Side-chain requirements of a minibinder for a YlbF family regulator

The target, a YlbF family regulator from Bacillota, presents a largely helical surface on which hydrophobic side chains lie among acidic, basic and amide groups. A binder must cover the nonpolar patches without leaving their polar neighbours buried and unpaired. All structures are computed, and every effect on binding is a prediction drawn from the modelled interface rather than a measurement.

Target sequence: MSNIDYYVNRVIEEIKSESVYRQYTTSLEKLNANPEIKRQVDELRRLNYQAQIKNDDADSYDTIDDIDDKIDELSCIPEVNQFLEAEAALCRLLQDISVRVHEAIHLDVPDLN

Starting 65-residue binder: SREVAALRALALIQDGDADEAIEIVRADPGLLPEVVREARRWYEIGSLLYARKFRKFLRQYRRSQ

Here is the predicted structure of the unmutated complex.
Amino acid sequence: MSNIDYYVNRVIEEIKSESVYRQYTTSLEKLNANPEIKRQVDELRRLNYQAQIKNDDADSYDTIDDIDDKIDELSCIPEVNQFLEAEAALCRLLQDISVRVHEAIHLDVPDLN
Amino acid sequence: SREVAALRALALIQDGDADEAIEIVRADPGLLPEVVREARRWYEIGSLLYARKFRKFLRQYRRSQ
């Protein structure tokens, strides 16, 4: 095991010790205990992914507004709101780590007009 | 670098500081494709609120043009 591998494993362990990670795993367990609600959330997650990667097919404002409306409806359910907020917070933690690494370790990148 | 600046702008968007992110991208419009590329990486983990915040930023930025 290299020194980098050791410290990466230590960072992973510290992430799992963060309250945001526990909030994520706990809220996901609660959400999975409601299979019909979880199904609706996962369907919305699938639609959201497709709308974000398809430039031509899901380019209508109606599709995006429908997704946002459904998010608001499902978020009225406490376990859904808790999960979605914990998921976003965990994403921000992972993003912050990525930003800090990239700021400290610059790669030279050509201008790719 | 633009990659680092794009990551910073995306972080601001997700923290709710969309006005600051808009000013960063206005100062360097070529940054926007990089911000979109970074946001797509996070969409792949399926966070609905993450994606929603980014869509709101894009709408707001385009209106401010």

The binder engages the target mainly through helices 1, 3 and 4. Each step mutates the reference, meaning the best design so far, and is compared with it. Mutations always refer to the binder.

Step 1. Arg8Gln/Arg52Leu removes two charges. Arg8, in helix 1, forms a salt bridge with target Glu103, while Arg52, in helix 4, pairs with target Asp68 and Asp72 and rests against Ile71. The variant matches the reference in silico and is not kept. Gln8 only grazes target Glu103, and Leu52 lies against target Asp68 and Ile71. Binder Lys56 and Arg59 take over the two aspartates, which may offset the loss.

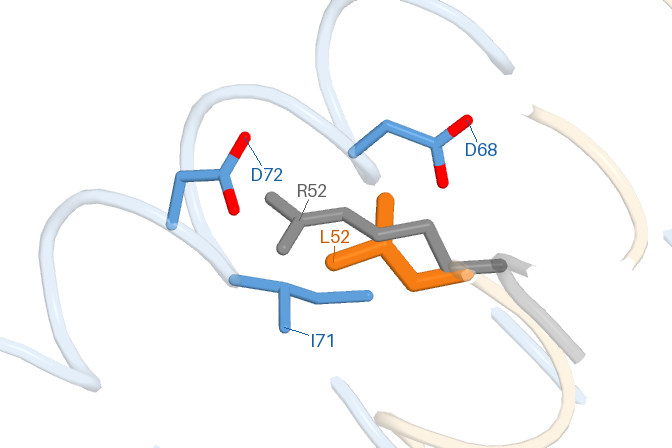
Arg52Leu beside target Asp68, Ile71 and Asp72, with the old side chain in gray, the new one in orange and target residues in blue. Only one of the repeated predictions is pictured each time, with dashes for its possible hydrogen bonds; only those that persist from model to model count as bonds in the text.

Step 2. Ser1Asn/Leu49Val alters the N-terminus, which brushes target His106, and a helix 4 leucine that contacts target Leu84 and Glu85. Computed performance is unchanged, so the reference stands. Asn1 hydrogen-bonds to the backbone of target Leu107 and Val49 meets target Ala88 instead, suggesting that this patch accepts a shorter hydrophobe.

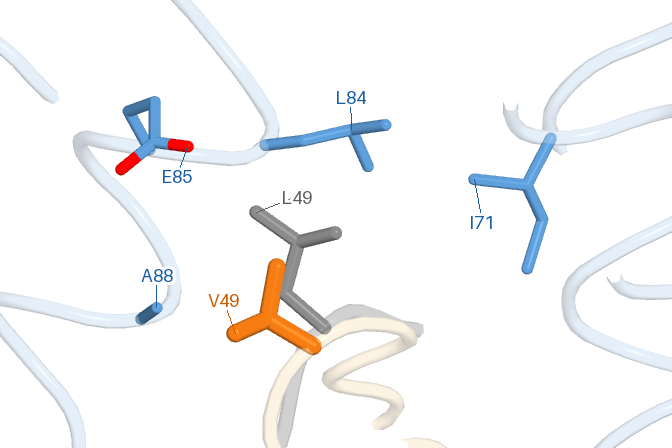
Leu49Val with target Ile71, Leu84, Glu85 and Ala88.

Step 3. Leu7Met/Ser47Ala changes a helix 1 leucine lying on target Val99 and His102, and a loop serine touching target Glu87. The pair outperforms the reference in silico and is carried forward. Met7 extends its contacts to target Ser98, while Ala47 makes only slight contact with target Glu87 and Cys91. Flexible methionine may fit this surface better, although neither mutation is tested alone.

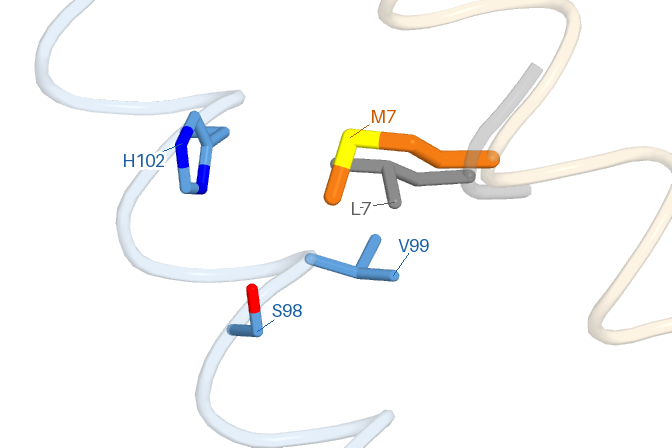
Leu7Met with target Ser98, Val99 and His102.

Step 4. Leu48Lys/Arg59Trp affects helix 4, where Leu48 nestles among target Leu44, Arg45, Asn48, Ile71 and Leu84, and Arg59 pairs with target Asp68. In silico the variant underperforms severely and is discarded. The complex can no longer be modelled with confidence. Placing a charge in a largely hydrophobic pocket is the likely cause, though losing the arginine may contribute.

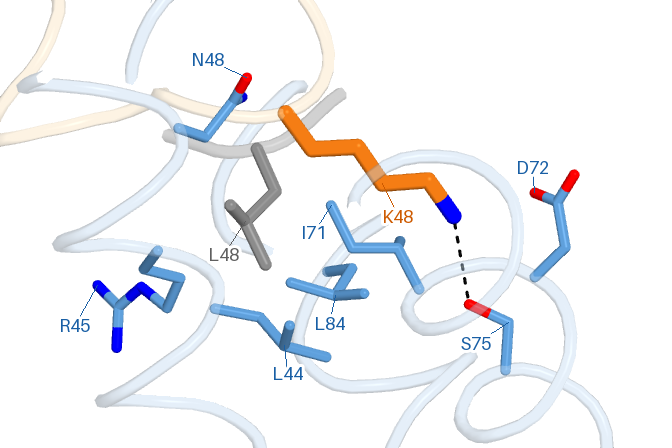
Leu48Lys with target Leu44, Arg45, Asn48, Ile71 and Leu84.

Step 5. Tyr43Ala truncates a helix 3 aromatic that leans on target Gln52. This single mutation outperforms the reference by a wide margin in silico and is adopted. Ala43 contacts target Tyr49, and binder Ala39 gains a backbone hydrogen bond to target Gln52. Removing the ring probably lets helix 3 settle more snugly against the target.

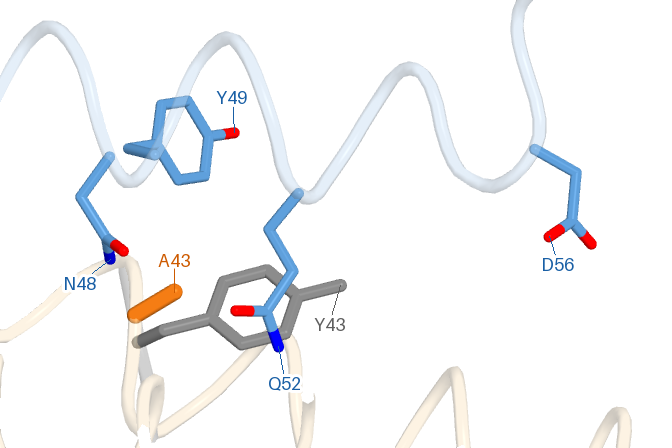
Tyr43Ala with target Asn48, Tyr49, Gln52 and Asp56.

Step 6. Ser1Glu/Tyr50Arg replaces the terminal serine, now grazing target Val109, and a helix 4 tyrosine. Tyr50 covers target Ala88, Cys91 and Gln95, hydrogen-bonding to Gln95 and to the backbone of Cys91 and Arg92. The design underperforms heavily in silico and is dropped. Glu1 finds no lasting partner. Arg50 keeps the bond to target Gln95 but loses those to the backbone, and its charge may sit poorly near target Arg92.

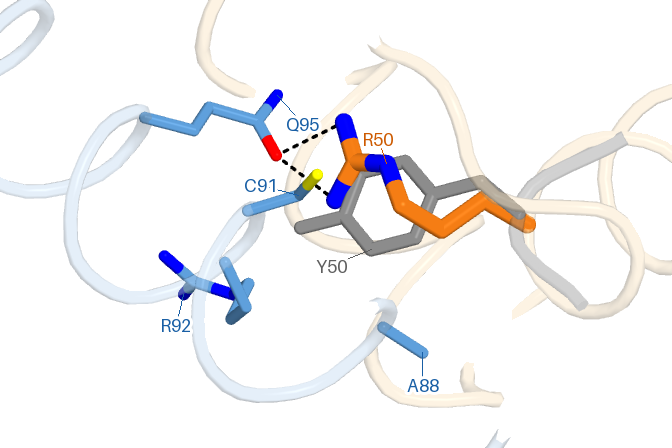
Tyr50Arg with target Ala88, Cys91, Arg92 and Gln95.

Step 7. Ala43Val/Arg55Ala enlarges the residue facing target Tyr49 and shortens a helix 4 arginine that engages target Asn48, Ile64 and Asp68. The computed result is level with the reference, which is retained. Val43 meets target Gln52 and Ile53, and Ala55 keeps only target Ile64. The polar contacts of Arg55 appear dispensable here, unless the valine compensates for them.

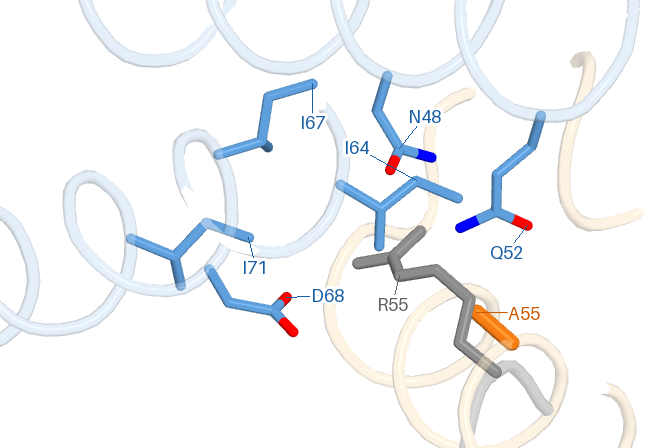
Arg55Ala with target Asn48, Ile64, Asp68 and Ile71.

Step 8. Leu58Arg puts a charge on a helix 4 position that scarcely reaches target Asn55. It underperforms in silico and is set aside. Arg58 does form salt bridges with target Asp56 and Asp59, so the contacts do not explain the decline. Such exposed ion pairs may gain little over contact with water.

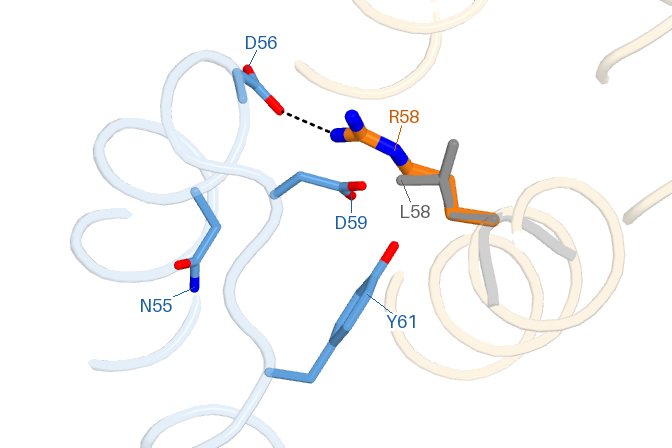
Leu58Arg with target Asn55, Asp56, Asp59 and Tyr61.

Step 9. Arg41Lys/Arg52Lys exchanges two arginines for lysines. Arg41, in helix 3, has no persistent target partner, whereas Arg52 engages target Asp68, Ile71 and Asp72. Outperforming the reference in silico, this variant takes its place. Lys41 remains free, Lys52 pairs only with target Asp72, and binder Arg59 picks up target Asp68. This division of the acidic patch may be favorable, but the two mutations cannot be credited separately.

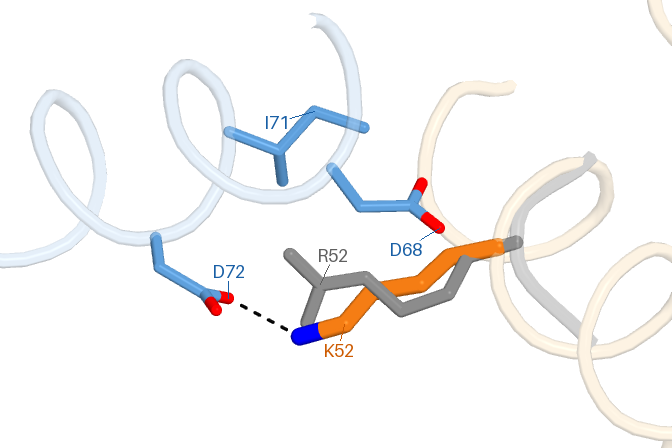
Arg52Lys with target Asp68, Ile71 and Asp72.

Step 10. Arg40Gln neutralizes a helix 3 residue resting on target Ile53. The modelled outcome is essentially the same, and Arg40 stays. Gln40 preserves that contact and adds a hydrogen bond to the backbone of target Gln52, suggesting that the charge is not essential.

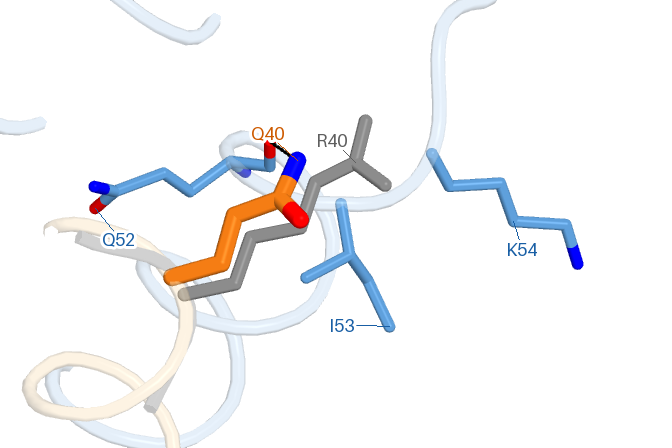
Arg40Gln with target Gln52, Ile53 and Lys54.

Step 11. Arg8Lys/Ala51Ile changes the partner of target Glu103 and a helix 4 alanine in faint contact with target Asn48 and Gln52. The combination underperforms sharply in silico and is rejected. Lys8 keeps the salt bridge and adds target Val99, while Ile51 presses on target Asn48. Because position 8 tolerates glutamine in step 1, crowding by the branched isoleucine is the likelier cause.

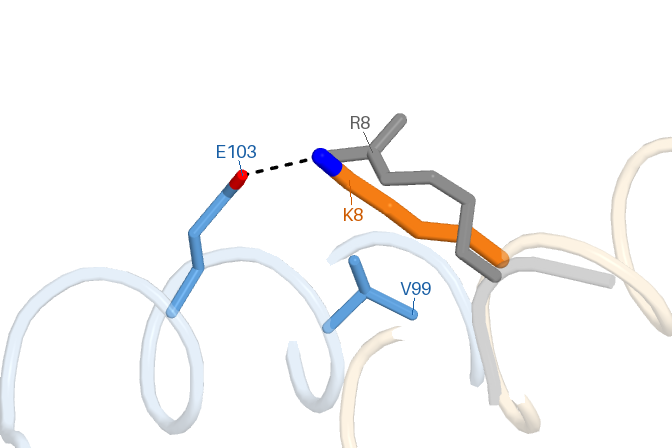
Arg8Lys with target Val99 and Glu103.

Step 12. Ala43Asn introduces an amide where the alanine touches target Tyr49 and Gln52. The reference outperforms this variant in silico and remains. Asn43 hydrogen-bonds to target Gln52 but gives up target Tyr49, and binder Arg40 loses target Ile53. Together with the tyrosine and valine results, this suggests a preference for a small nonpolar side chain.

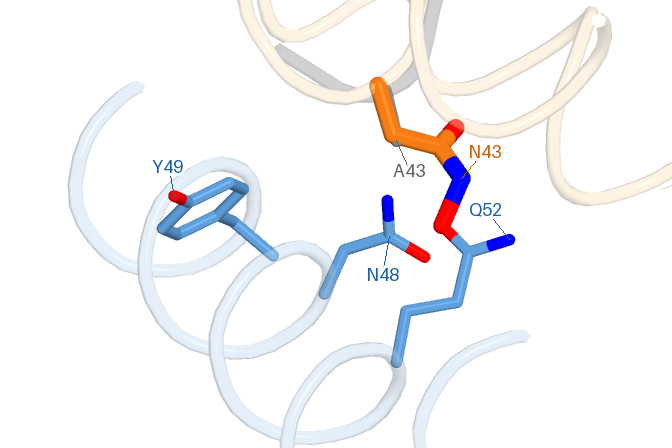
Ala43Asn with target Asn48, Tyr49 and Gln52.

Step 13. Pro33Lys/Arg40Gln combines two helix 3 mutations, at a proline with no stable target contact and at the arginine lying on target Ile53. No appreciable difference emerges in silico, and neither is kept. Lys33 is also unengaged, and Gln40 only skims target Gln52, Ile53 and Asp56. Both positions seem permissive.

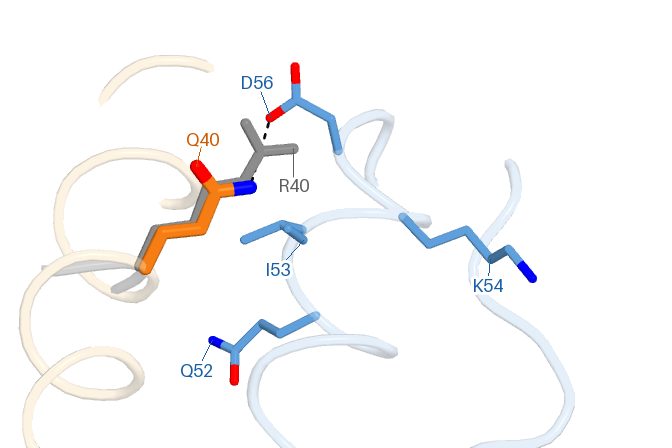
Arg40Gln with target Gln52, Ile53, Lys54 and Asp56.

Step 14. Glu44Asp/Tyr50Phe shortens a helix 3 glutamate that lies along target Tyr49 and removes the hydroxyl of Tyr50, whose hydrogen-bond partners are target Gln95 and the Arg92 backbone. The variant underperforms in silico and is not retained. Asp44 hardly reaches target Tyr49. Phe50 still covers target Ala88 and Cys91 but loses the hydrogen bonds, and binder Lys53 approaches the like-charged target Arg92. Either mutation could account for the decline.

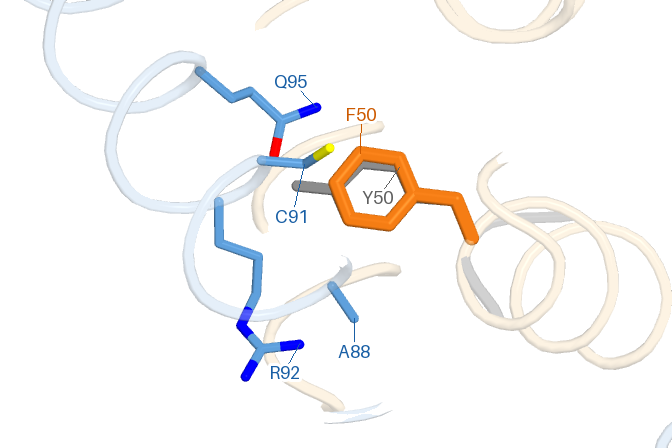
Tyr50Phe with target Ala88, Cys91, Arg92 and Gln95.

Step 15. Leu49Met replaces the leucine spanning target Leu84, Glu85 and Ala88. The two designs perform alike in silico, so leucine stays. Met49 holds target Leu84 and Ala88. As with valine, hydrophobic character seems to matter more than exact shape.

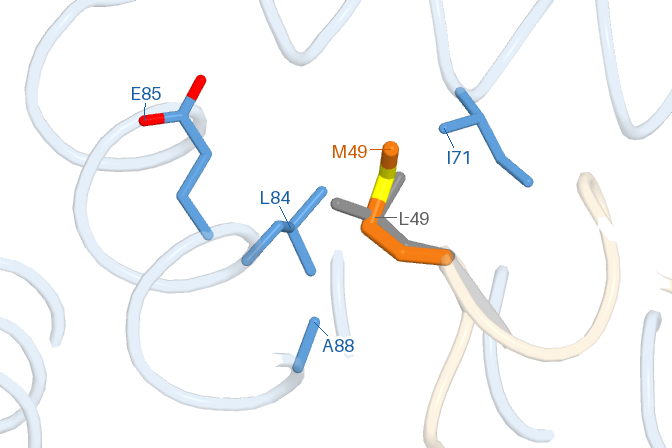
Leu49Met with target Ile71, Leu84, Glu85 and Ala88.

Step 16. Met7Phe/Glu34Ser alters the methionine on target Ser98, Val99 and His102, along with a helix 3 glutamate that has no regular target partner. A large underperformance in silico excludes the pair. Phe7 keeps target Val99 and His102 but loses Ser98, and Ser34 remains unengaged. The rigid ring may fit less well than an aliphatic chain, although serine could also destabilize helix 3.

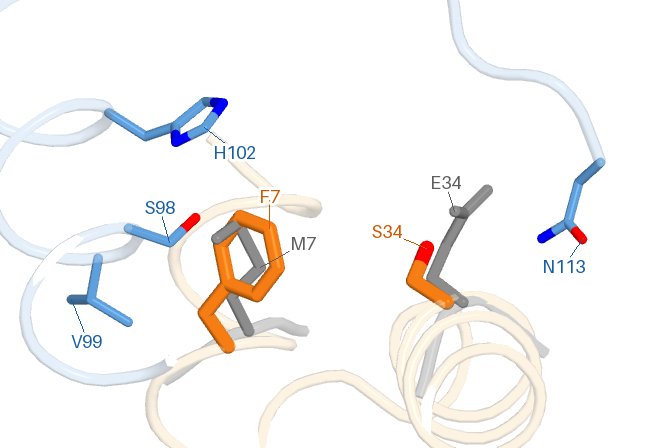
Met7Phe/Glu34Ser with target Ser98, Val99, His102 and Asn113.

Step 17. Ala51Lys lengthens the residue that lightly touches target Asn48 and Gln52. It underperforms greatly in silico, leaving the reference in place. Lys51 pushes against both, while binder Arg40, Gly46 and Leu49 lose their respective contacts with target Ile53, Arg45 and Ala88. Taken with the isoleucine variant, this implies that bulk here disturbs the surrounding interface.

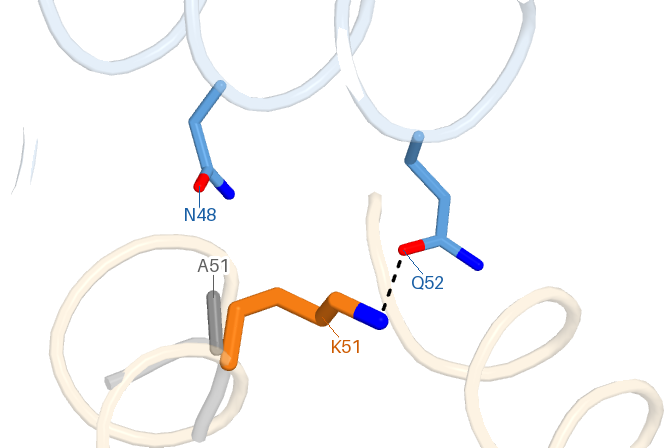
Ala51Lys with target Asn48 and Gln52.

Step 18. Ala39Ser/Gly46Lys changes two residues that make backbone hydrogen bonds, helix 3 Ala39 to target Gln52 and loop Gly46 to target Arg45. The design underperforms by a wide margin in silico and is not adopted. Both bonds disappear: Ser39 merely brushes target Gln52, and Lys46 lies against target Arg45 and Tyr49. The loop may need glycine's compactness and flexibility, but the serine's share is unresolved.

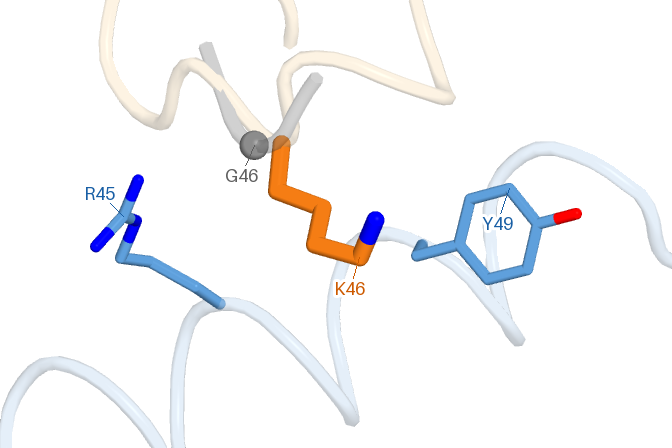
Gly46Lys with target Arg45 and Tyr49.

The best design overall comes from step 9 and carries Leu7Met/Arg41Lys/Tyr43Ala/Ser47Ala/Arg52Lys. It far outperforms the starting binder in silico, and its interface is predicted with confidence.

Final sequence: SREVAAMRALALIQDGDADEAIEIVRADPGLLPEVVREARKWAEIGALLYAKKFRKFLRQYRRSQ

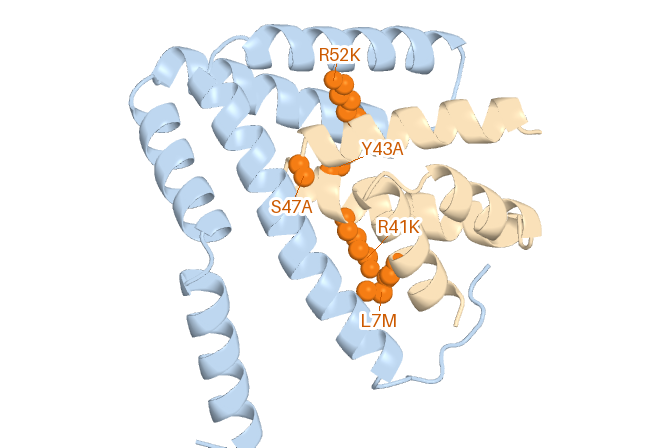
The final complex, with the target in pale blue, the binder in pale orange and side chains that differ from the start as orange spheres.

The predictions favor a binder that combines hydrophobic anchors with small residues where the chains come close. Binder Leu48 fills the pocket around target Leu44, Ile71 and Leu84, next to position 49, which accepts leucine, valine or methionine. Binder Tyr50 supplies both a ring over target Ala88 and Cys91 and hydrogen bonding to Gln95, while a flexible aliphatic residue such as Met7 suits target Ser98, Val99 and His102. Along target Arg45, Asn48, Tyr49 and Gln52, the models prefer alanine at binder positions 43 and 51 and, less certainly, glycine at 46. Basic residues such as binder Lys52 and Arg59 complement target Asp65, Asp68 and Asp72, although individual salt bridges appear replaceable.

The predictions disfavor bulk at binder position 51, an aromatic or amide at 43, and arginine at 58. Evidence from paired mutations also argues against a charge at 48, lysine at 46, phenylalanine at 7 and replacement of Tyr50.